# A nanobody against a YabJ-like protein from Wallemia mellicola

Target, the YabJ-like protein: MSIQAFSNKQYIPASAPLVQTIKYNGLVFISGCIPLTKQGKIIEGDISLHGKVALEWMKDALAQAGTTPSRVLKVTCFFGCNLEQVPQFNEVYGNFFNEYNHKPCRTGVKVAGLPSIDGVQALVEIECVAAVE

Starting nanobody: QVQLVESGGGLVQAGGSLRLSCAASGRTDSIFVMAWFRQAPGKEREFVAAVYDNGDTSYADSVKGRFTISRDNAKNTVFLQMNSLKPEDTAVYYCAAYVYERDGGTPWVTQYWGQGTQVTVSS

Predicted complex (target, then binder):
């Protein structure tokens, strides 16, 4: 099976040293999603809004790969916020996957830092692995 | 293409209440979140509260139980009821609106900002 790589170039520019999506052998690997604007900035908002927008980007990348959130196997959440805010994120995250009647495996960790642009830091970054058949 | 105008700021004693309003005009049919932020002198702007098009709300921990966000969809107006005000609530309060702008299926979001309204809470 060949490795298929592709990106939404509006989100991951061609000059970036990474691709948004790898599809191989019935699996899809999605790069970390953060809540970017069209101008390449991070939206201002709380963890709920950052989670909602990042999950929409993940859904878009899954659709481009020919799959859906119902086929996600593993999610990794990197938190730039205090872990006391994770229950608030879990409401958004849970609502997102409940629309698909699905609960993927998950890891969540607080990290030392996430991308920050013009003084606005991403409060969460979300990557996943999904099935594509 | 969305314009936001805040009102209702002023001076109030600690323990008092204020109600802020934000009226949206222009292309308001694509707004999916309206929110309040605040900025105290010498500090970074911080999130206060949001209300989503489905009625869901979220609040900063510092204001939970004291502030209530609500909206009137017929007029595209959002309100912030601020009770039990403390001197640390003193700030310029900004309204924000979040608009979906899809481009070739890409799920872009644009933020629009109001000019702000001053809230001052005295001891």
């Amino acid at each position: 099976m060949s490795i298929q790589a592709f990106s939404n170039k509006q989100y991951i520019p061609a000059s970036a040293p990474l691709v948004q999506t790898i599809k191989y052998n019935g699996l899809v690997f999605i790069s970390g999603c953060i809540p970017l604007t069209k101008q390449g900035k991070i939206i201002e908002g709380d963890i709920s809004l950052h989670g909602k927008v990042a999950l929409e980007w993940m859904k878009d990348a899954l659709a481009q790969a020919g799959t859906t959130p119902s086929r996600v196997l593993k999610v990794t959440c990197f938190f730039g916020c205090n872990l006391e805010q994770v229950p608030q994120f879990n409401e958004v995250y849970g609502n997102f996957f409940n629309e698909y009647n699905h609960k993927p495996c998950r890891t969540g960790v607080k990290v030392a830092g996430l991308p920050s642009i013009d003084g606005v830091q991403a409060l969460v970054e979300i990557e996943c692995v999904a099935a594509v058949e | 293409q969305v314009q936001l105008v805040e009102s209702g700021g002023g001076l109030v004693q600690a323990g008092g209440s204020l109600r802020l309003s934000c009226a949206a005009s222009g292309r308001t049919d694509s707004i999916f979140v309206m929110a309040w932020f605040r900025q105290a002198p010498g500090k970074e702007r911080e999130f206060v509260a949001a209300v989503y098009d489905n009625g869901d709300t979220s609040y900063a921990d510092s204001v939970k139980g004291r502030f209530t966000i609500s909206r009137d969809n017929a007029k595209n107006t959002v309100f912030l009821q601020m009770n039990s005000l403390k001197p640390e609530d003193t700030a310029v309060y900004y309204c924000a609106a979040y608009v979906y702008e899809r481009d070739g299926g890409t799920p872009w979001v644009t933020q629009y900002w109001g000019q702000g309204t001053q809230v001052t809470v005295s001891s």

Residues are numbered sequentially along each chain, without antibody-specific numbering. The target site combines a helical face, including L49, K52, V53, E56, W57 and D60, with loops bearing N8, Q10, K38 and I43 to D46. The starting nanobody meets it with all three CDRs and part of its framework. All structures and binding effects described here come from computation, not measurement.

## The helical face around target L49

The first design carries the CDR2 swap Y52F, and predicted affinity increases. The tyrosine hydrogen-bonds to the backbone of target L49 and lies against K52. Phenylalanine gives up that bond but rests against target S48, L49 and K52, suggesting that nonpolar contact is worth more here than the hydroxyl. Y52F is kept.

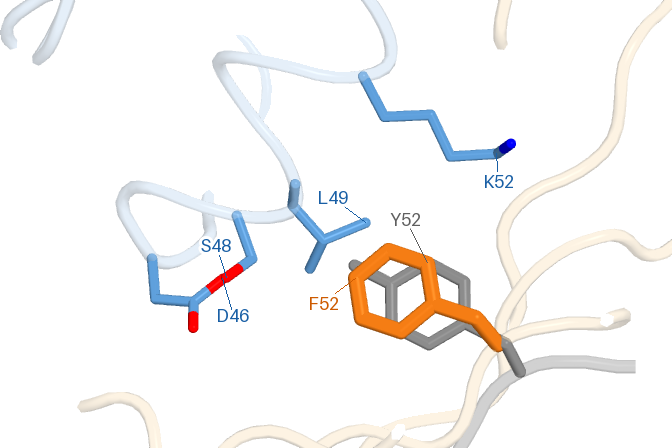
Y52F near target S48, L49 and K52, with the old side chain gray, the new one orange and target residues blue. In every panel, a dashed line is a polar contact in that particular model; the text counts only contacts that most of the models share.

With V33E in CDR1, predicted affinity decreases sharply against the best design so far. Glutamate, like valine, touches target L49, but it brings a negative charge close to target D46. Repulsion and the cost of burying a carboxylate are likely causes. Valine stays.

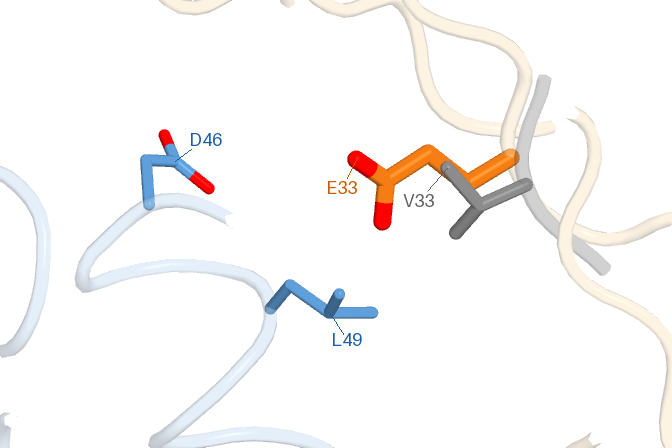
V33E beside target D46 and L49.

Pairing Y100F with R102Y in CDR3 increases predicted affinity. Binder Y100 contacts target E56, while phenylalanine also reaches the nonpolar V53. Binder R102 has a salt bridge to E56, whereas tyrosine finds no lasting partner. Better packing may outweigh the lost charge pair, though neither swap is tested alone. Both are carried forward.

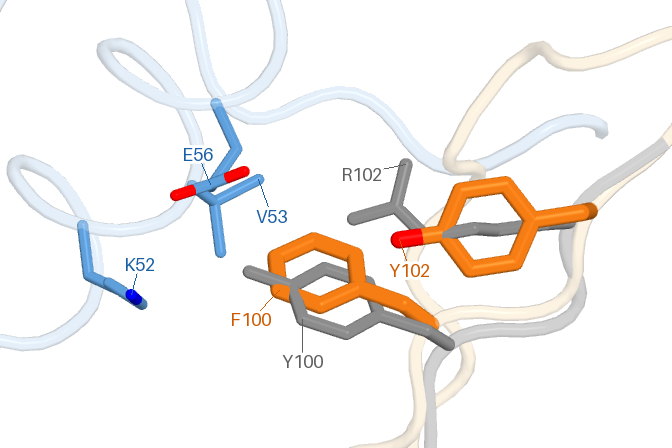
Y100F and R102Y with target K52, V53 and E56.

## The flanks, from target N8 to D46

T106E in CDR3 produces a large decrease in predicted affinity. Threonine hydrogen-bonds to target N8 and leans on W57, while glutamate merely touches N8. Binder W108 also loses target Y11 and T37, so the loop as it stands seems to accommodate glutamate poorly. The swap is dropped.

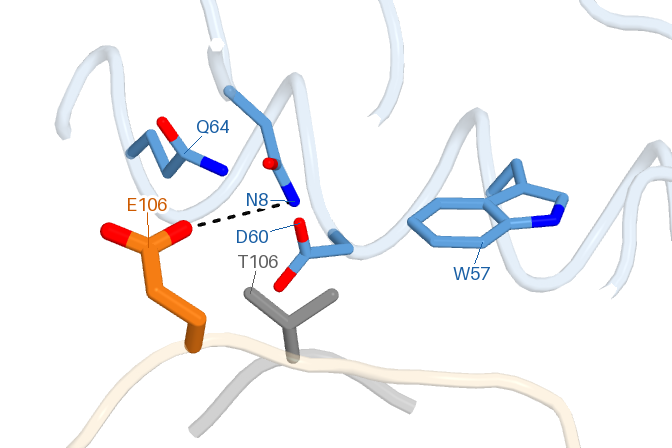
T106E among target N8, W57, D60 and Q64.

Predicted affinity is essentially unchanged by S58T in CDR2. Both hydroxyl side chains hydrogen-bond to target D46, and threonine's added contact with target Q88 brings no evident gain. Serine remains.

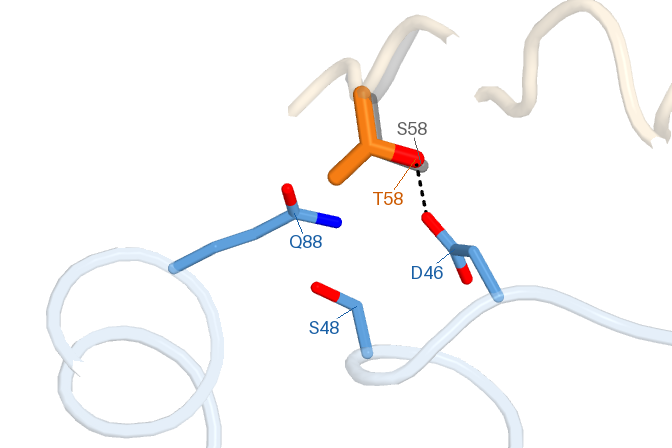
S58T near target D46, S48 and Q88.

The next design combines F32L, S58G, Y98G and V109F, and predicted affinity decreases steeply. The glycines remove the hydrogen bond to target D46, along with binder Y98's grip on target I43, L49 and the E44 backbone. Binder L32 trades target V53 for E56, while F109 keeps valine's partners and adds a backbone bond to target K38. The deleted side chains are plausible culprits, but blame cannot be divided. None is kept.

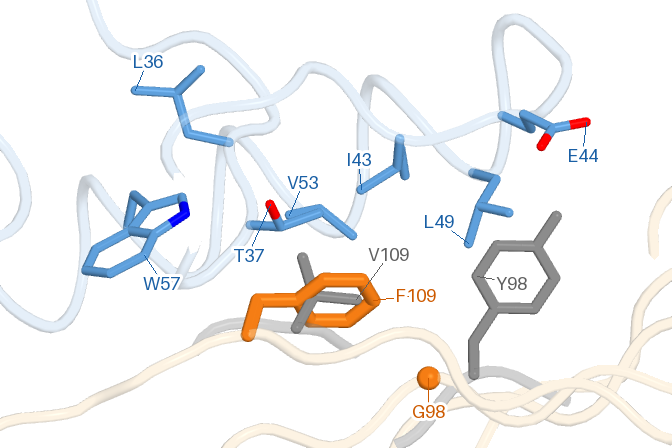
V109F and Y98G with target T37, I43, E44, L49 and V53.

F52Y, S58H, Y98W and W108I together also decrease predicted affinity greatly. Binder Y52 bonds to target S48, and H58 preserves the bond to D46, but W98 loses the one to the E44 backbone. Binder W108 spans target Q10, Y11, T37, K38 and W57, whereas isoleucine reaches only Q10 and K38. Any of these changes may contribute, and the set is discarded.

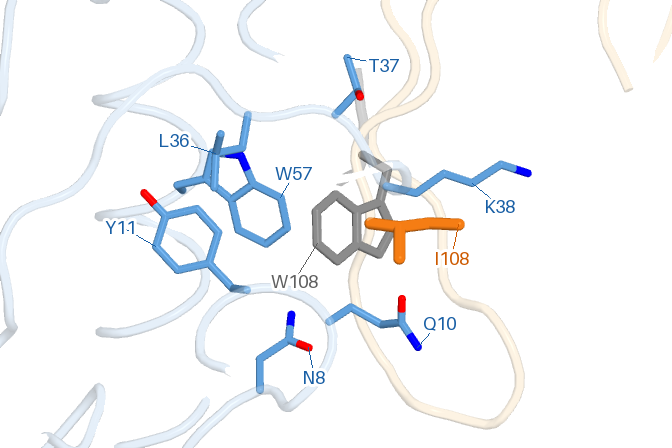
W108I among target Q10, Y11, T37, K38 and W57.

When T106E is joined by T110D, predicted affinity again decreases substantially. Binder T110 has no regular partner, and aspartate forms a salt bridge with target K38, but binder D103 loses its own bridge to that lysine. E106 only grazes target N8 and gives up W57. The new charge pair apparently cannot compensate, so neither swap is retained.

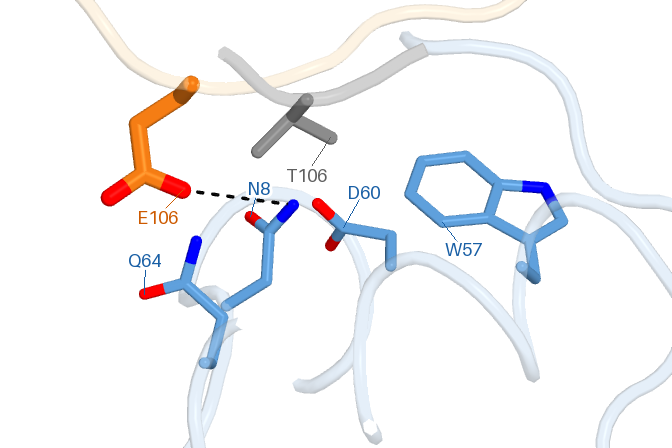
T106E with target N8, W57, D60 and Q64.

The reversal F52Y, made alone, decreases predicted affinity. Tyrosine regains its hydrogen bond to the target L49 backbone but loses phenylalanine's packing against S48 and L49. This supports the reading of the first design, and F52 stays.

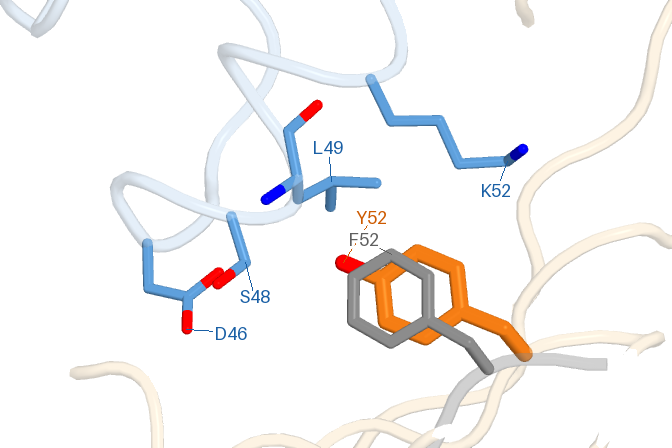
F52Y beside target S48, L49 and K52.

## The CDR3 tip between target K38 and D60

A design with V33A, F100I, T106D and W108V leaves predicted affinity about level. Binder A33 scarcely reaches target L49, I100 loses V53, V108 retains only K38, and D106 sits near the like-charged target D60. Meanwhile, binder Y102 bonds to target E56, P107 meets W57, and V109 gains a backbone bond to K38. These gains may offset the losses, and W108 appears replaceable in this setting. The best design so far stands.

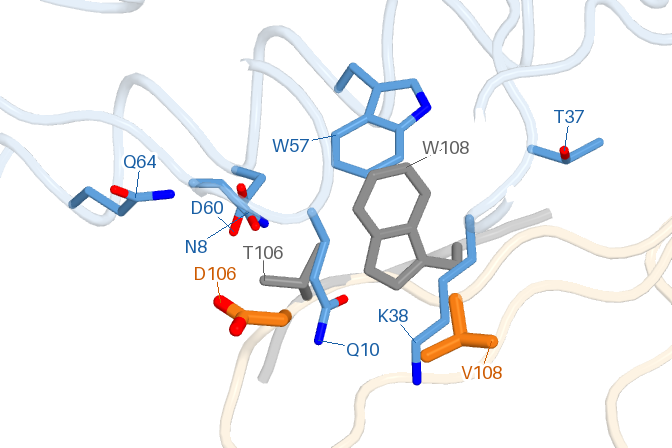
W108V and T106D with target N8, K38, W57 and D60.

P107I makes no appreciable difference to predicted affinity. Both residues touch target D60, but isoleucine has the backbone NH that proline lacks, and its main chain hydrogen-bonds to D60. That bond alone is evidently not enough, and proline is retained.

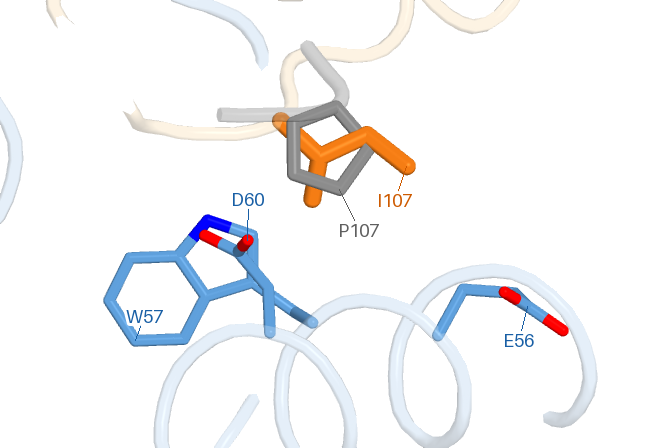
P107I near target E56, W57 and D60.

Under V33L and V109Q, predicted affinity decreases heavily. The original valines contact target L49 and target T37, I43 and V53, respectively. The variant cannot be placed on the target reliably, so crowding at position 33 or unwelcome polarity at 109 remains conjecture. Both valines stay.

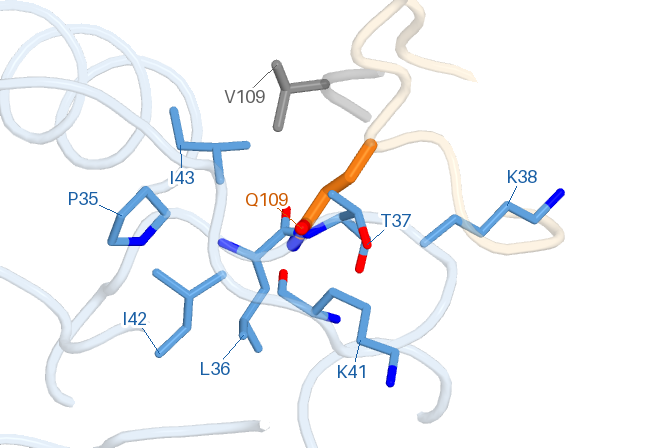
V109Q, laid onto the earlier design's pose, near target T37, K38 and I43.

Predicted affinity holds roughly steady with D103E, T106E, P107L and W108V. Binder E103 loses the salt bridge to target K38, V108 covers less than tryptophan, and E106 only touches N8. Where proline meets just target D60, however, L107 lies across E56, W57 and D60, with backbone bonds to N8 and D60. This wider contact may balance the losses. The set is not adopted.

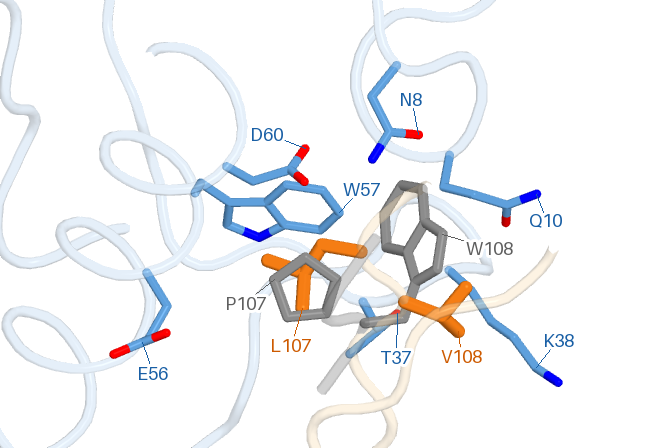
W108V and P107L with target N8, Q10, K38, W57 and D60.

Combining V33A, T106E, P107L and T110D increases predicted affinity. Binder L107 again spreads over target E56, W57 and D60 and makes the same backbone bonds. D110 takes over the K38 salt bridge from binder D103 and hydrogen-bonds to target Q39. E106 touches N8, and as A33 recedes from target L49, binder A50 meets it.

Since T106E with T110D fares badly on its own, the difference lies in V33A, P107L or both. The contacts point toward leucine, which covers the W57 surface that position 106 vacates. All four swaps are carried forward.

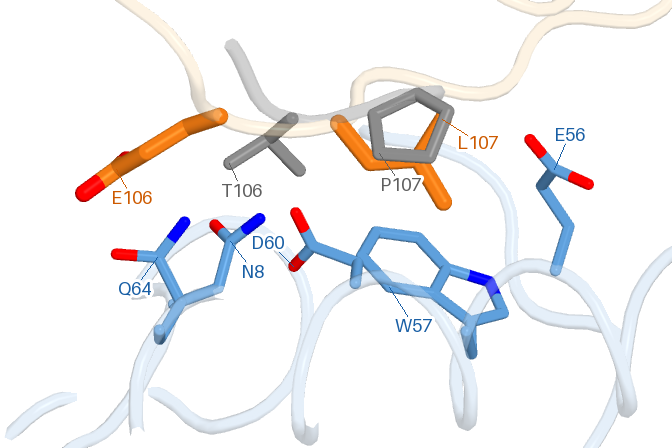
P107L and T106E with target N8, E56, W57 and D60.

## Around target V53 and G45

V109Y decreases predicted affinity. Valine nestles against target T37, V53 and W57. Tyrosine keeps the backbone bond to K38 but trades T37 for E56, while binder F100 loses V53 and binder Y102 and L107 lose E56. The bulky ring probably displaces its neighbors, so valine remains.

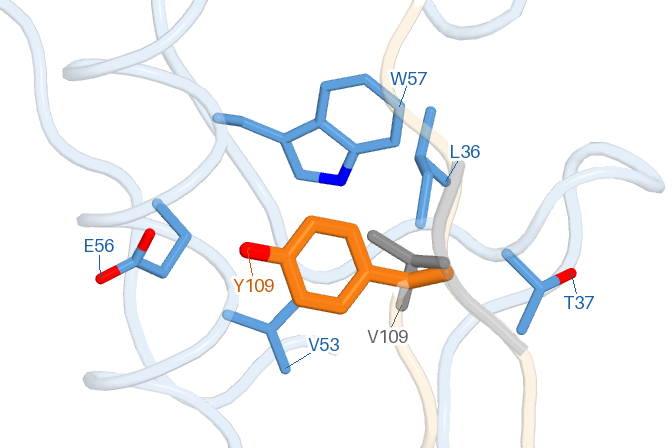
V109Y among target T37, V53, E56 and W57.

With A35F, Y98F, Y102K and E106Q, predicted affinity decreases. Binder A35 hardly touches target L49, while phenylalanine covers G45, D46 and L49, perhaps at the expense of binder F47 and A50, which lose contacts there. F98 lacks tyrosine's bond to the target E44 backbone. K102 exchanges a hydrogen bond to target E56 for a salt bridge to D60, and Q106 adds target Y11 and Q20. No single cause is isolated, and none of the swaps is kept.

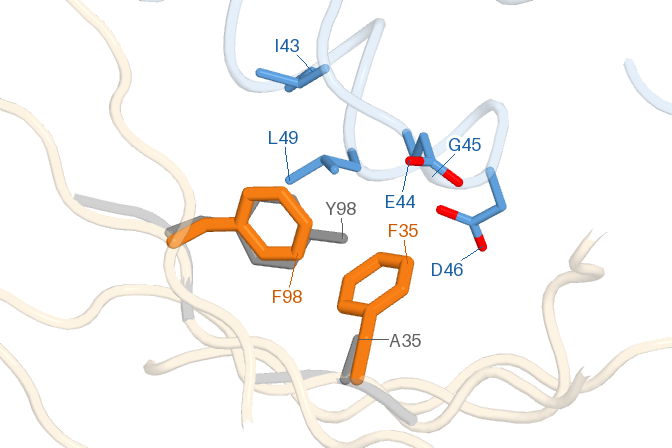
Y98F and A35F with target I43, E44, G45, D46 and L49.

## What the target wants

The best design overall carries V33A, Y52F, Y100F, R102Y, T106E, P107L and T110D. Its interface is modelled with confidence, and its predicted affinity is far higher than at the start.

Final nanobody: QVQLVESGGGLVQAGGSLRLSCAASGRTDSIFAMAWFRQAPGKEREFVAAVFDNGDTSYADSVKGRFTISRDNAKNTVFLQMNSLKPEDTAVYYCAAYVFEYDGGELWVDQYWGQGTQVTVSS

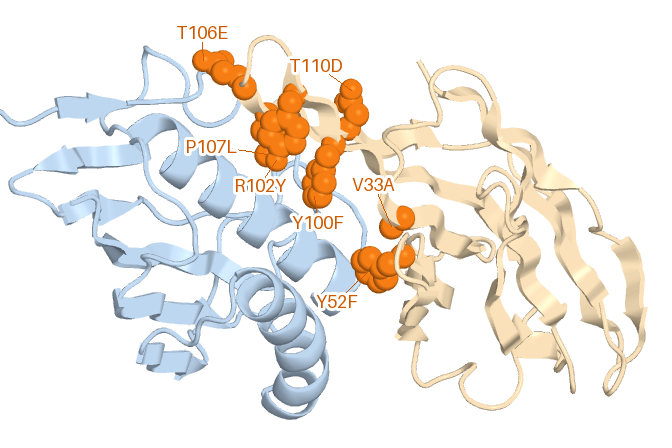
The whole final complex, with the target pale blue, the binder pale orange and side chains that differ from the start as orange spheres.

The predictions favor nonpolar cover for the target's helical face. Binder F52 on L49 and K52 has the clearest support. F100 over V53 and L107 over W57 fit the pattern, though both arrive with other swaps. Position 109 suits a compact valine, and 33 tolerates valine or alanine.

Polar partners line the edges: binder R45 pairs with target E44, serine or threonine at 58 bonds to D46, and D110 engages K38 and Q39. Binder Y98 both covers target I43 and L49 and bonds to the E44 backbone, and every design replacing it fares worse, although other swaps always accompany the change.

The predictions argue against glutamate at binder 33, tyrosine at 52 or 109, and glutamate at 106 while 107 remains proline. An added hydrogen bond or salt bridge does not by itself ensure a predicted gain, especially when nearby packing is lost.